Engineer: An arginine sits one helical turn past a pair of leucines at our site on BasR, a transcriptional regulatory protein from Pirellulaceae.

The target sequence is: MSSKTASSTVIVLVEDDDVDALLFERTLAGCDGSYELHVHCTLESAMQWIEQHHCDVVLLDYSLPDSFGLDGLRRLQSRFARLPVVMLTGLDDPQAAIDAHDHGATDYLVKGIVPSSELDQTLQRAARGARLAVADK

The starting minibinder, 89 residues long, is: MTRKEKIRNYFELEQREYAAFVAAPEDLDPEERRAKRELIAFAKGGIEKVRARLDRAEEKEELLELLAIILDGLIPIPDFLHYVARKRQ

Folding the sequences together gives this model.
């Protein structure tokens, strides 16, 4: 059997809705990749955690108790310039998906309909891009 | 949007996938066609039970339990498609 220890990709999910968090957790569990998931209900809680711990990718809900729209993305980018951010949009908010795409998020996902294979690819792509950017410095 | 409304939306998305599976044109042999019919019959019972529970559920714990059931899949379409693909290899 394998004798090596592989690092998990560290994911921070910023999501205050328990339905959406459960959906994400179950979708992530279906991925082939190795992930360590940390869930925060507010953007500020997530940012405080990221200041103290390694994070490969943030998944950021469009609407949180302490941010709305692109405000959260801008706050994350201002504080963590090279951290990949994948915006999460709802089934009932197609304008949020358009806005995320147009405003420089690393990627976006629509909650509830993303299969595990697509989530896996999105997360691995985002995490790889961040590692390559850090290595170039 | 309420917790119940979100869960019903996910359920309705699964129902659209089920309807497309039922309606899809088929190039199936008799054994495969029988398996599909049995899957449809099985899924219908589970779908109706979930619908009834969802209609009457009000408490968070039951609603999240129903969401977990829906996400596990009421209709094992991928398993059926895998069965057909493996059979034809």
């Amino acid at each position: 059997m394998s004798s090596k220890t592989a690092s998990s990709t560290v994911i921070v999910l910023v999501e205050d809705d328990d339905v959406d968090a459960l959906l994400f957790e179950r979708t992530l569990a279906g991925c082939d990749g190795s992930y360590e998931l940390h869930v925060h209900c507010t953007l500020e809680s997530a940012m405080q955690w990221i200041e103290q711990h390694h994070c490969d990718v943030v998944l950021l809900d469009y609407s949180l108790p302490d941010s709305f729209g692109l405000d959260g993305l801008r706050r994350l980018q201002s504080r963590f310039a090279r951290l990949p951010v994948v915006m999460l949009t709802g089934l009932d908010d197609p304008q949020a998906a358009i806005d995320a795409h147009d405003h420089g998020a690393t990627d976006y996902l629509v909650k509830g309909i993303v299969p595990s294979s697509e989530l896996d690819q999105t997360l691995q792509r985002a995490a790889r891009g961040a590692r390559l950017a850090v290595a170039d410095k | 949007m309420t917790r119940k409304e979100k869960i019903r939306n996910y359920f309705e998305l699964e129902q659209r996938e089920y309807a497309a599976f039922v309606a899809a044109p088929e190039d199936l042999d008799p054994e495969e066609r029988r398996a599909k019919r049995e899957l449809i019959a099985f899924a219908k019972g589970g779908i109706e039970k979930v619908r009834a529970r969802l209609d009457r559920a009000e408490e968070k714990e039951e609603l999240l339990e129903l969401l977990a059931i829906i996400l596990d899949g009421l209709i094992p379409i991928p398993d059926f498609l895998h069965y057909v693909a493996r059979k034809r290899q």

How do we judge edits to this binder?

Analyst: Each design is compared with the template, meaning the best design so far. The structures and binding effects are all computed rather than measured, and may be mistaken.

Engineer: K6E/I7E changes two residues in the binder's first helix. The starting design has no reliable pose, so neither has known contacts. Is my colleague right that this design binds more poorly?

Analyst: Yes, according to the prediction. Its placement is also uncertain, and the effects of the two glutamates cannot be separated here.

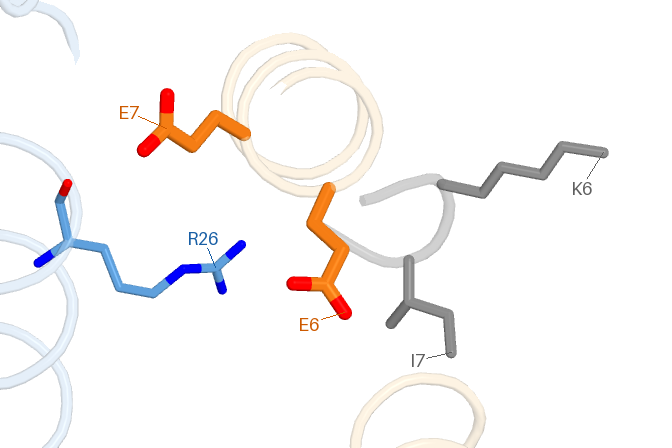
K6E/I7E is shown with target Arg26 and the old binder laid onto the new pose, with old side chains gray, new ones orange and the target residue blue. Throughout, dashed lines are the polar contacts of just the one model drawn; the discussion ignores those that don't recur across predictions.

Engineer: Rate K60R/D72F, in the binder's third helix, where Lys60 and Asp72 have no assigned partners.

Analyst: Most likely neutral for predicted binding. One edit keeps a positive charge and the other trades an acid for an aromatic ring, but no dependable pose emerges. The template stays.

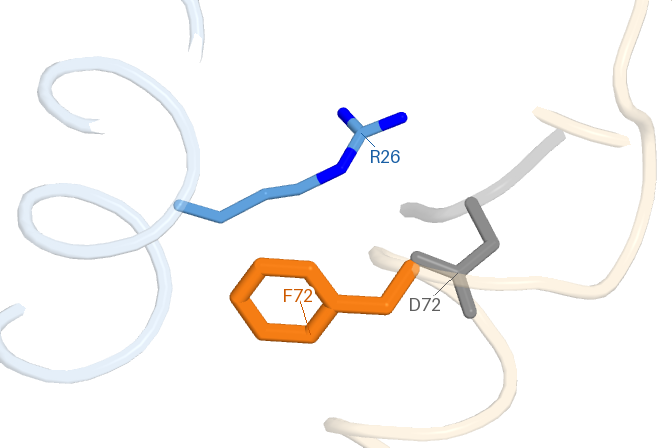
The D72F edit is shown with target Arg26.

Engineer: R3K replaces binder Arg3, in the first helix, whose contacts are unknown. True or false: the binder no longer binds as well.

Analyst: True, it is predicted to bind less well. Lysine keeps the charge but offers fewer hydrogen bonds than arginine. That might matter, though there is no firm pose to confirm it.

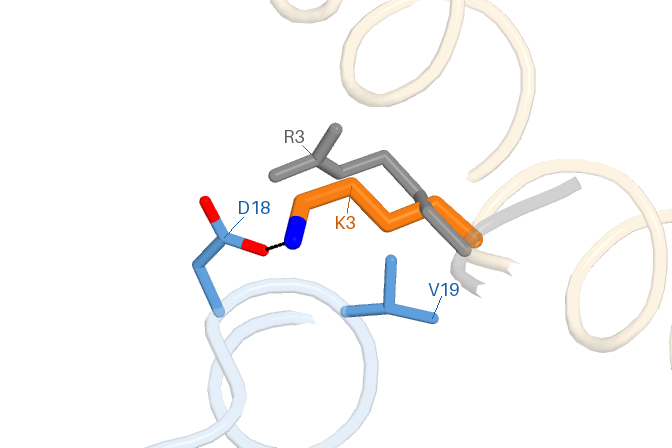
R3K is shown with target Asp18 and Val19.

Engineer: Binder Lys6 has no established partner either. Is binding impaired by K6E alone?

Analyst: Yes, in the prediction, so this charge reversal is unfavorable even with binder Ile7 intact. The pose is unresolved, but the target is rich in acids and may repel another negative charge.

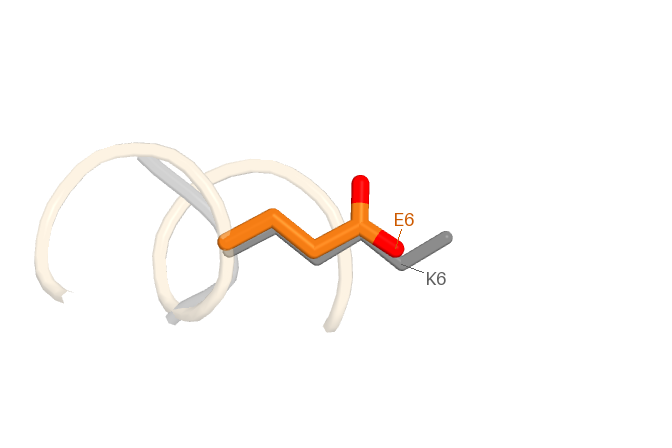
K6E is shown with the old binder laid onto the new pose.

Engineer: K60D reverses the charge of binder Lys60, also unplaced on the target. My colleague expects poorer binding. Do you agree?

Analyst: Yes, the prediction sides with your colleague. No trustworthy contacts explain it, although a preference for positive charge would fit the tolerated design that had arginine here.

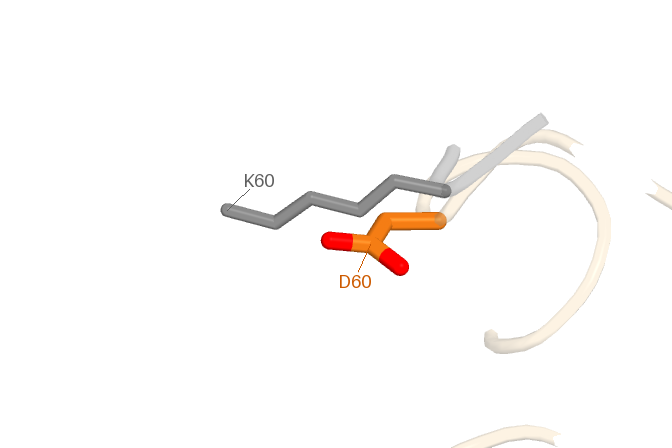
K60D is shown with the old binder superimposed on the new pose.

Engineer: How do you rate K60S/D72N, which puts neutral polar side chains at those two unplaced third-helix positions?

Analyst: Harmful, most likely, as modelled. The docking remains unclear, and since both charges disappear together, neither edit can take the blame alone.

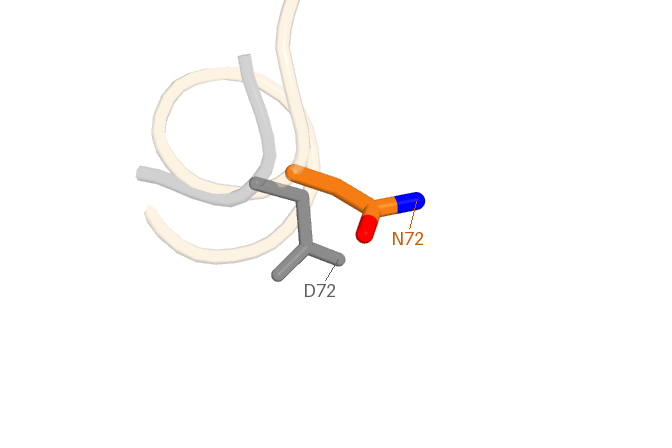
D72N is shown with the old binder laid onto the new pose.

Engineer: K6A trims binder Lys6, still without a known partner, to a methyl group. True or false: binding falls below the template's.

Analyst: True, weaker binding is expected, again without a settled pose. Both alanine and glutamate fare worse, which suggests that the lysine itself contributes something.

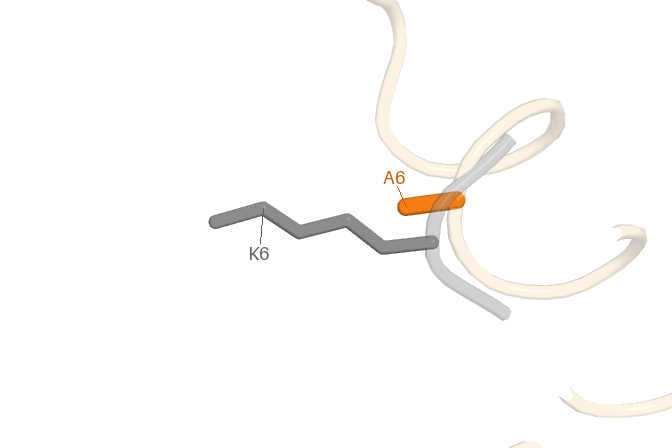
K6A is shown with the old binder overlaid on the new pose.

Engineer: Binder Leu71 lies in the third helix, with its contacts undetermined. Does L71T impair binding?

Analyst: No, predicted binding is preserved. The smaller, more polar threonine rests against target Arg26, but that contact brings no clear advantage, so the edit is not kept.

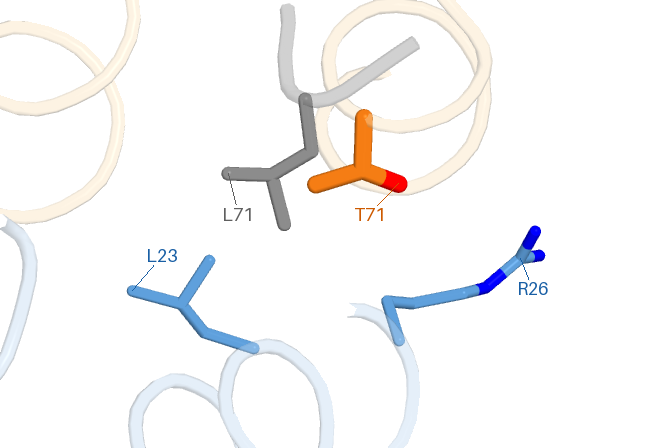
L71T is shown with target Leu23 and Arg26.

Engineer: A68L/D72S changes two third-helix residues with no defined contacts. Does it bind more poorly, as my colleague thinks?

Analyst: Yes, computed binding is poorer. The design adds hydrophobic bulk and removes an acid one turn away, but its position on the target is too uncertain to reveal a cause.

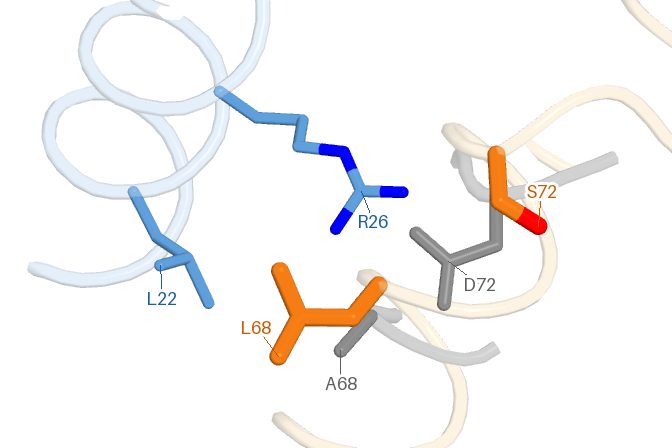
A68L/D72S is shown with target Leu22 and Arg26.

Engineer: Rate M1Q/I7P. Binder Met1 is in the opening loop and Ile7 in the first helix, neither with a known partner.

Analyst: Probably harmful, by the prediction, and the pose is still undecided. Proline lacks the backbone hydrogen that a helix needs and may distort this one, though its effect is not isolated.

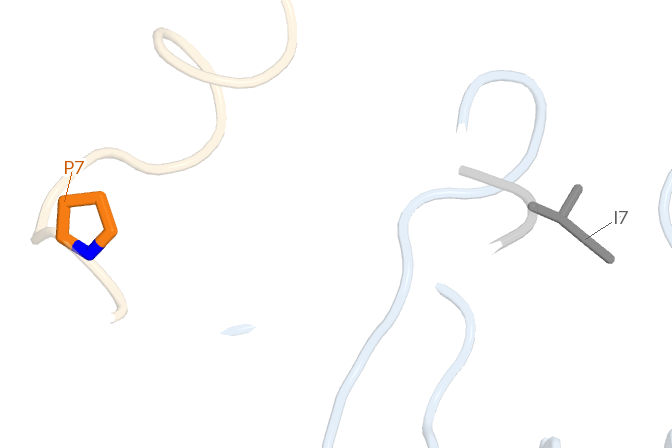
I7P is shown with the old binder laid onto the new pose.

Engineer: K6Y/D72Q replaces binder Lys6 and Asp72, whose partners remain unknown. True or false: it binds less well than the template.

Analyst: True, as predicted, with no reliable contacts to inspect. This fits the other losses of binder Lys6, but removing the acid could also contribute.

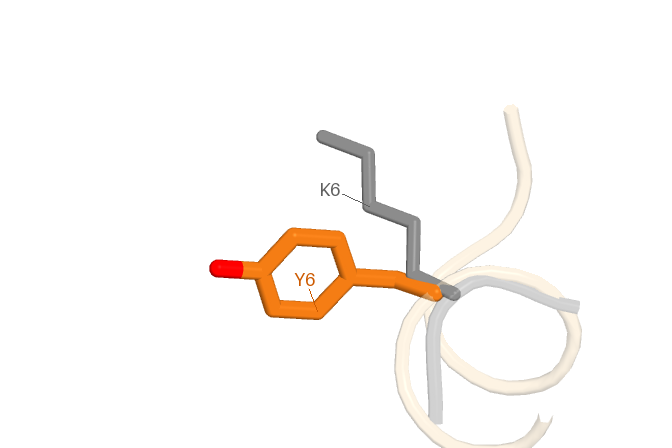
K6Y is shown with the old binder superimposed on the new pose.

Engineer: Binder Gly73 sits in the third helix with no assigned contact. Is binding impaired by G73I?

Analyst: Not at all; predicted binding is greatly enhanced. Binder Ile73 makes no consistent contact with the target, so direct packing does not explain the gain. Glycine is flexible and a poor helix former, and isoleucine may steady the helix or its packing within the binder. This design becomes the template.

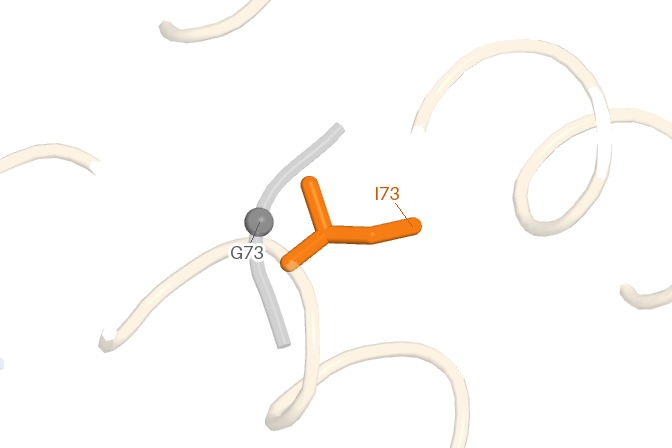
The G73I edit is shown in close-up.

Engineer: In this template, binder Leu64 in the third helix lies against target Asp18. My colleague thinks L64M weakens binding. What is your opinion?

Analyst: No, modelled binding is comparable. The longer, flexible methionine reaches target Val19 and Leu22 as well as Asp18, but touching more residues brings no evident benefit. The template keeps leucine.

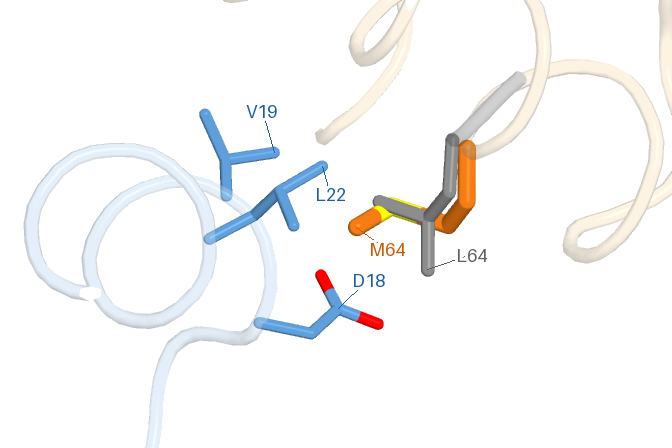
L64M is shown with target Asp18, Val19 and Leu22.

Engineer: Binder Leu71 now nestles against target Leu22 and Leu23. How would you rate L71H?

Analyst: Most likely harmful to predicted binding. Histidine touches target Leu23, Arg26 and Thr27 and hydrogen bonds to Thr27, but leaves Leu22. Binder Leu64, Leu67 and Ala68 gain contacts with target Leu22, Leu23 and Arg26, respectively. Meanwhile, binder Tyr10 and Leu74 lose target Ile113, and binder Ile75 loses target Arg26.

The polar ring seems to shift the interface at a cost the hydrogen bond cannot repay. Threonine is tolerated here in the starting design, so shape may matter alongside polarity.

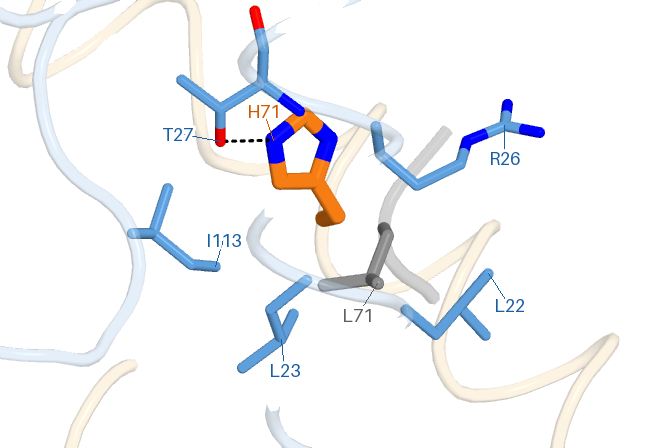
L71H is shown with target Leu22, Leu23, Arg26, Thr27 and Ile113.

Engineer: Consider I75F/P78V, in the third helix. Binder Ile75 leans on target Arg26, while binder Pro78 only grazes target Ile113 and Pro115. True or false: the design no longer binds as well.

Analyst: False; it is expected to bind about as well. The phenylalanine spreads across target Leu23, Arg26, Thr27 and Ile113, and the valine settles against target Ile113 and Pro115. Binder Leu13 also reaches target Ile113. The contacts do not explain why this broader packing yields no gain, and neither edit is carried forward.

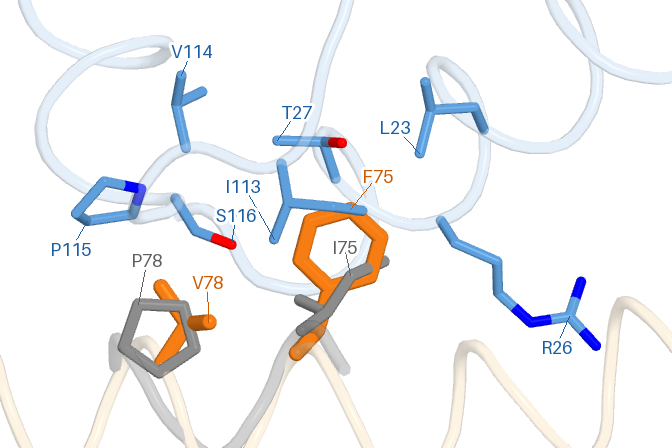
I75F/P78V is shown with target residues including Leu23, Arg26, Thr27, Ile113 and Pro115.

Engineer: Binder Asp72 forms a salt bridge with target Arg26. Is binding impaired by D72L?

Analyst: Yes, predicted binding is impaired. Leucine cannot pair with the charge and finds no lasting target contact, so the lost bridge is the likely cause. The neutral result for K60R/D72F comes from the starting design, which may have no settled bridge to lose.

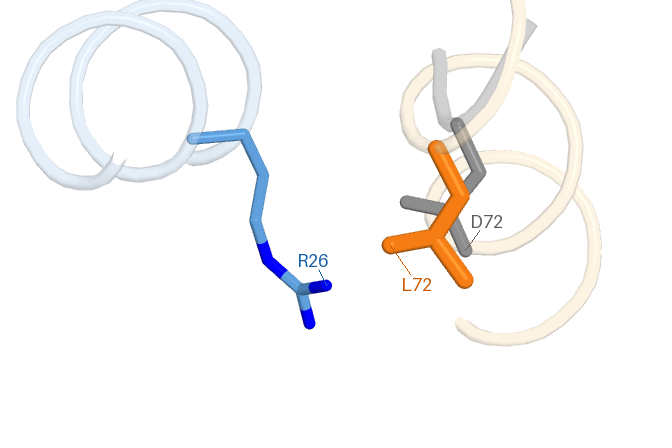
D72L is shown with target Arg26.

Engineer: P78T/D79N changes binder Pro78, which brushes target Ile113 and Pro115, and its helix neighbor Asp79, which hydrogen bonds to the backbone and side chain of target Ser116. Is my colleague right to expect poorer binding?

Analyst: No, it is predicted to bind more strongly, and it becomes the template. The threonine sits more fully against target Ile113 and Pro115. The asparagine keeps the hydrogen bonding to target Ser116 and adds packing there, while binder His82 gains contact with target Glu118.

Replacing proline may relax the helix, and dropping a negative charge may suit this acidic target. Neither edit earns the credit alone, especially as valine at binder position 78 makes similar contacts in a design with no gain.

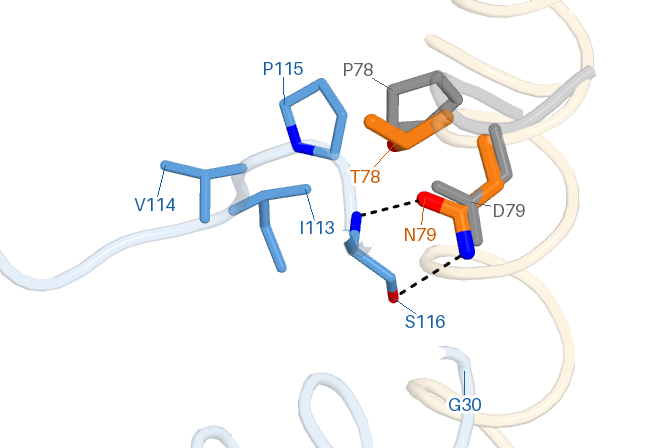
P78T/D79N is shown with target Gly30, Ile113, Val114, Pro115 and Ser116.

Engineer: Which design is best overall?

Analyst: The one carrying G73I/P78T/D79N. It has a confidently modelled interface and is predicted to bind far better than the start.

Its sequence is: MTRKEKIRNYFELEQREYAAFVAAPEDLDPEERRAKRELIAFAKGGIEKVRARLDRAEEKEELLELLAIILDILIPITNFLHYVARKRQ

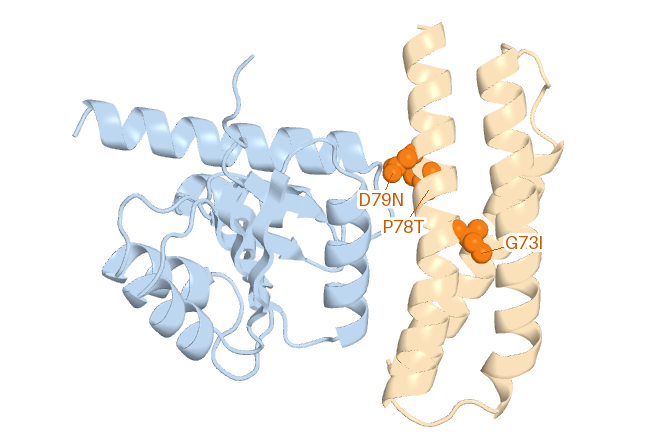
The whole final complex is shown with the target pale blue, the binder pale orange and the side chains changed by G73I/P78T/D79N as orange spheres.

Engineer: What does this target want from a binder?

Analyst: The predictions favor a hydrophobic center with matching charges around it. In the center, binder Ile7, Tyr10, Leu67, Leu71 and Leu74 together cover target Val19, Leu22, Leu23 and Ile113. Beside them, binder Leu64 meets target Asp18, and binder Ile75 meets target Arg26 and Thr27.

The acidic edge favors positive side chains: binder Arg3 and Lys60 pair with target Asp18, and binder Lys6 with target Asp17 and Asp20. Those salt bridges may explain the early losses at these positions, although that is hindsight from a later pose. Target Arg26 favors an acid, supplied by binder Asp72.

Along the target's loop and the helix after it, the favored design uses uncharged polar residues that also pack. Binder Thr78 rests on target Ile113 and Pro115, binder Asn79 hydrogen bonds to target Ser116, and binder His82 hydrogen bonds to target Ser117 while touching Pro115 and Glu118. Isoleucine is strongly favored over glycine at binder position 73, probably for structural support.

On the binder, the predictions argue against replacing Lys6, swapping Arg3 for lysine, reversing the charge of Lys60, putting histidine at position 71 or giving up the Asp72 salt bridge. They show no clear reward for simply adding more hydrophobic contact.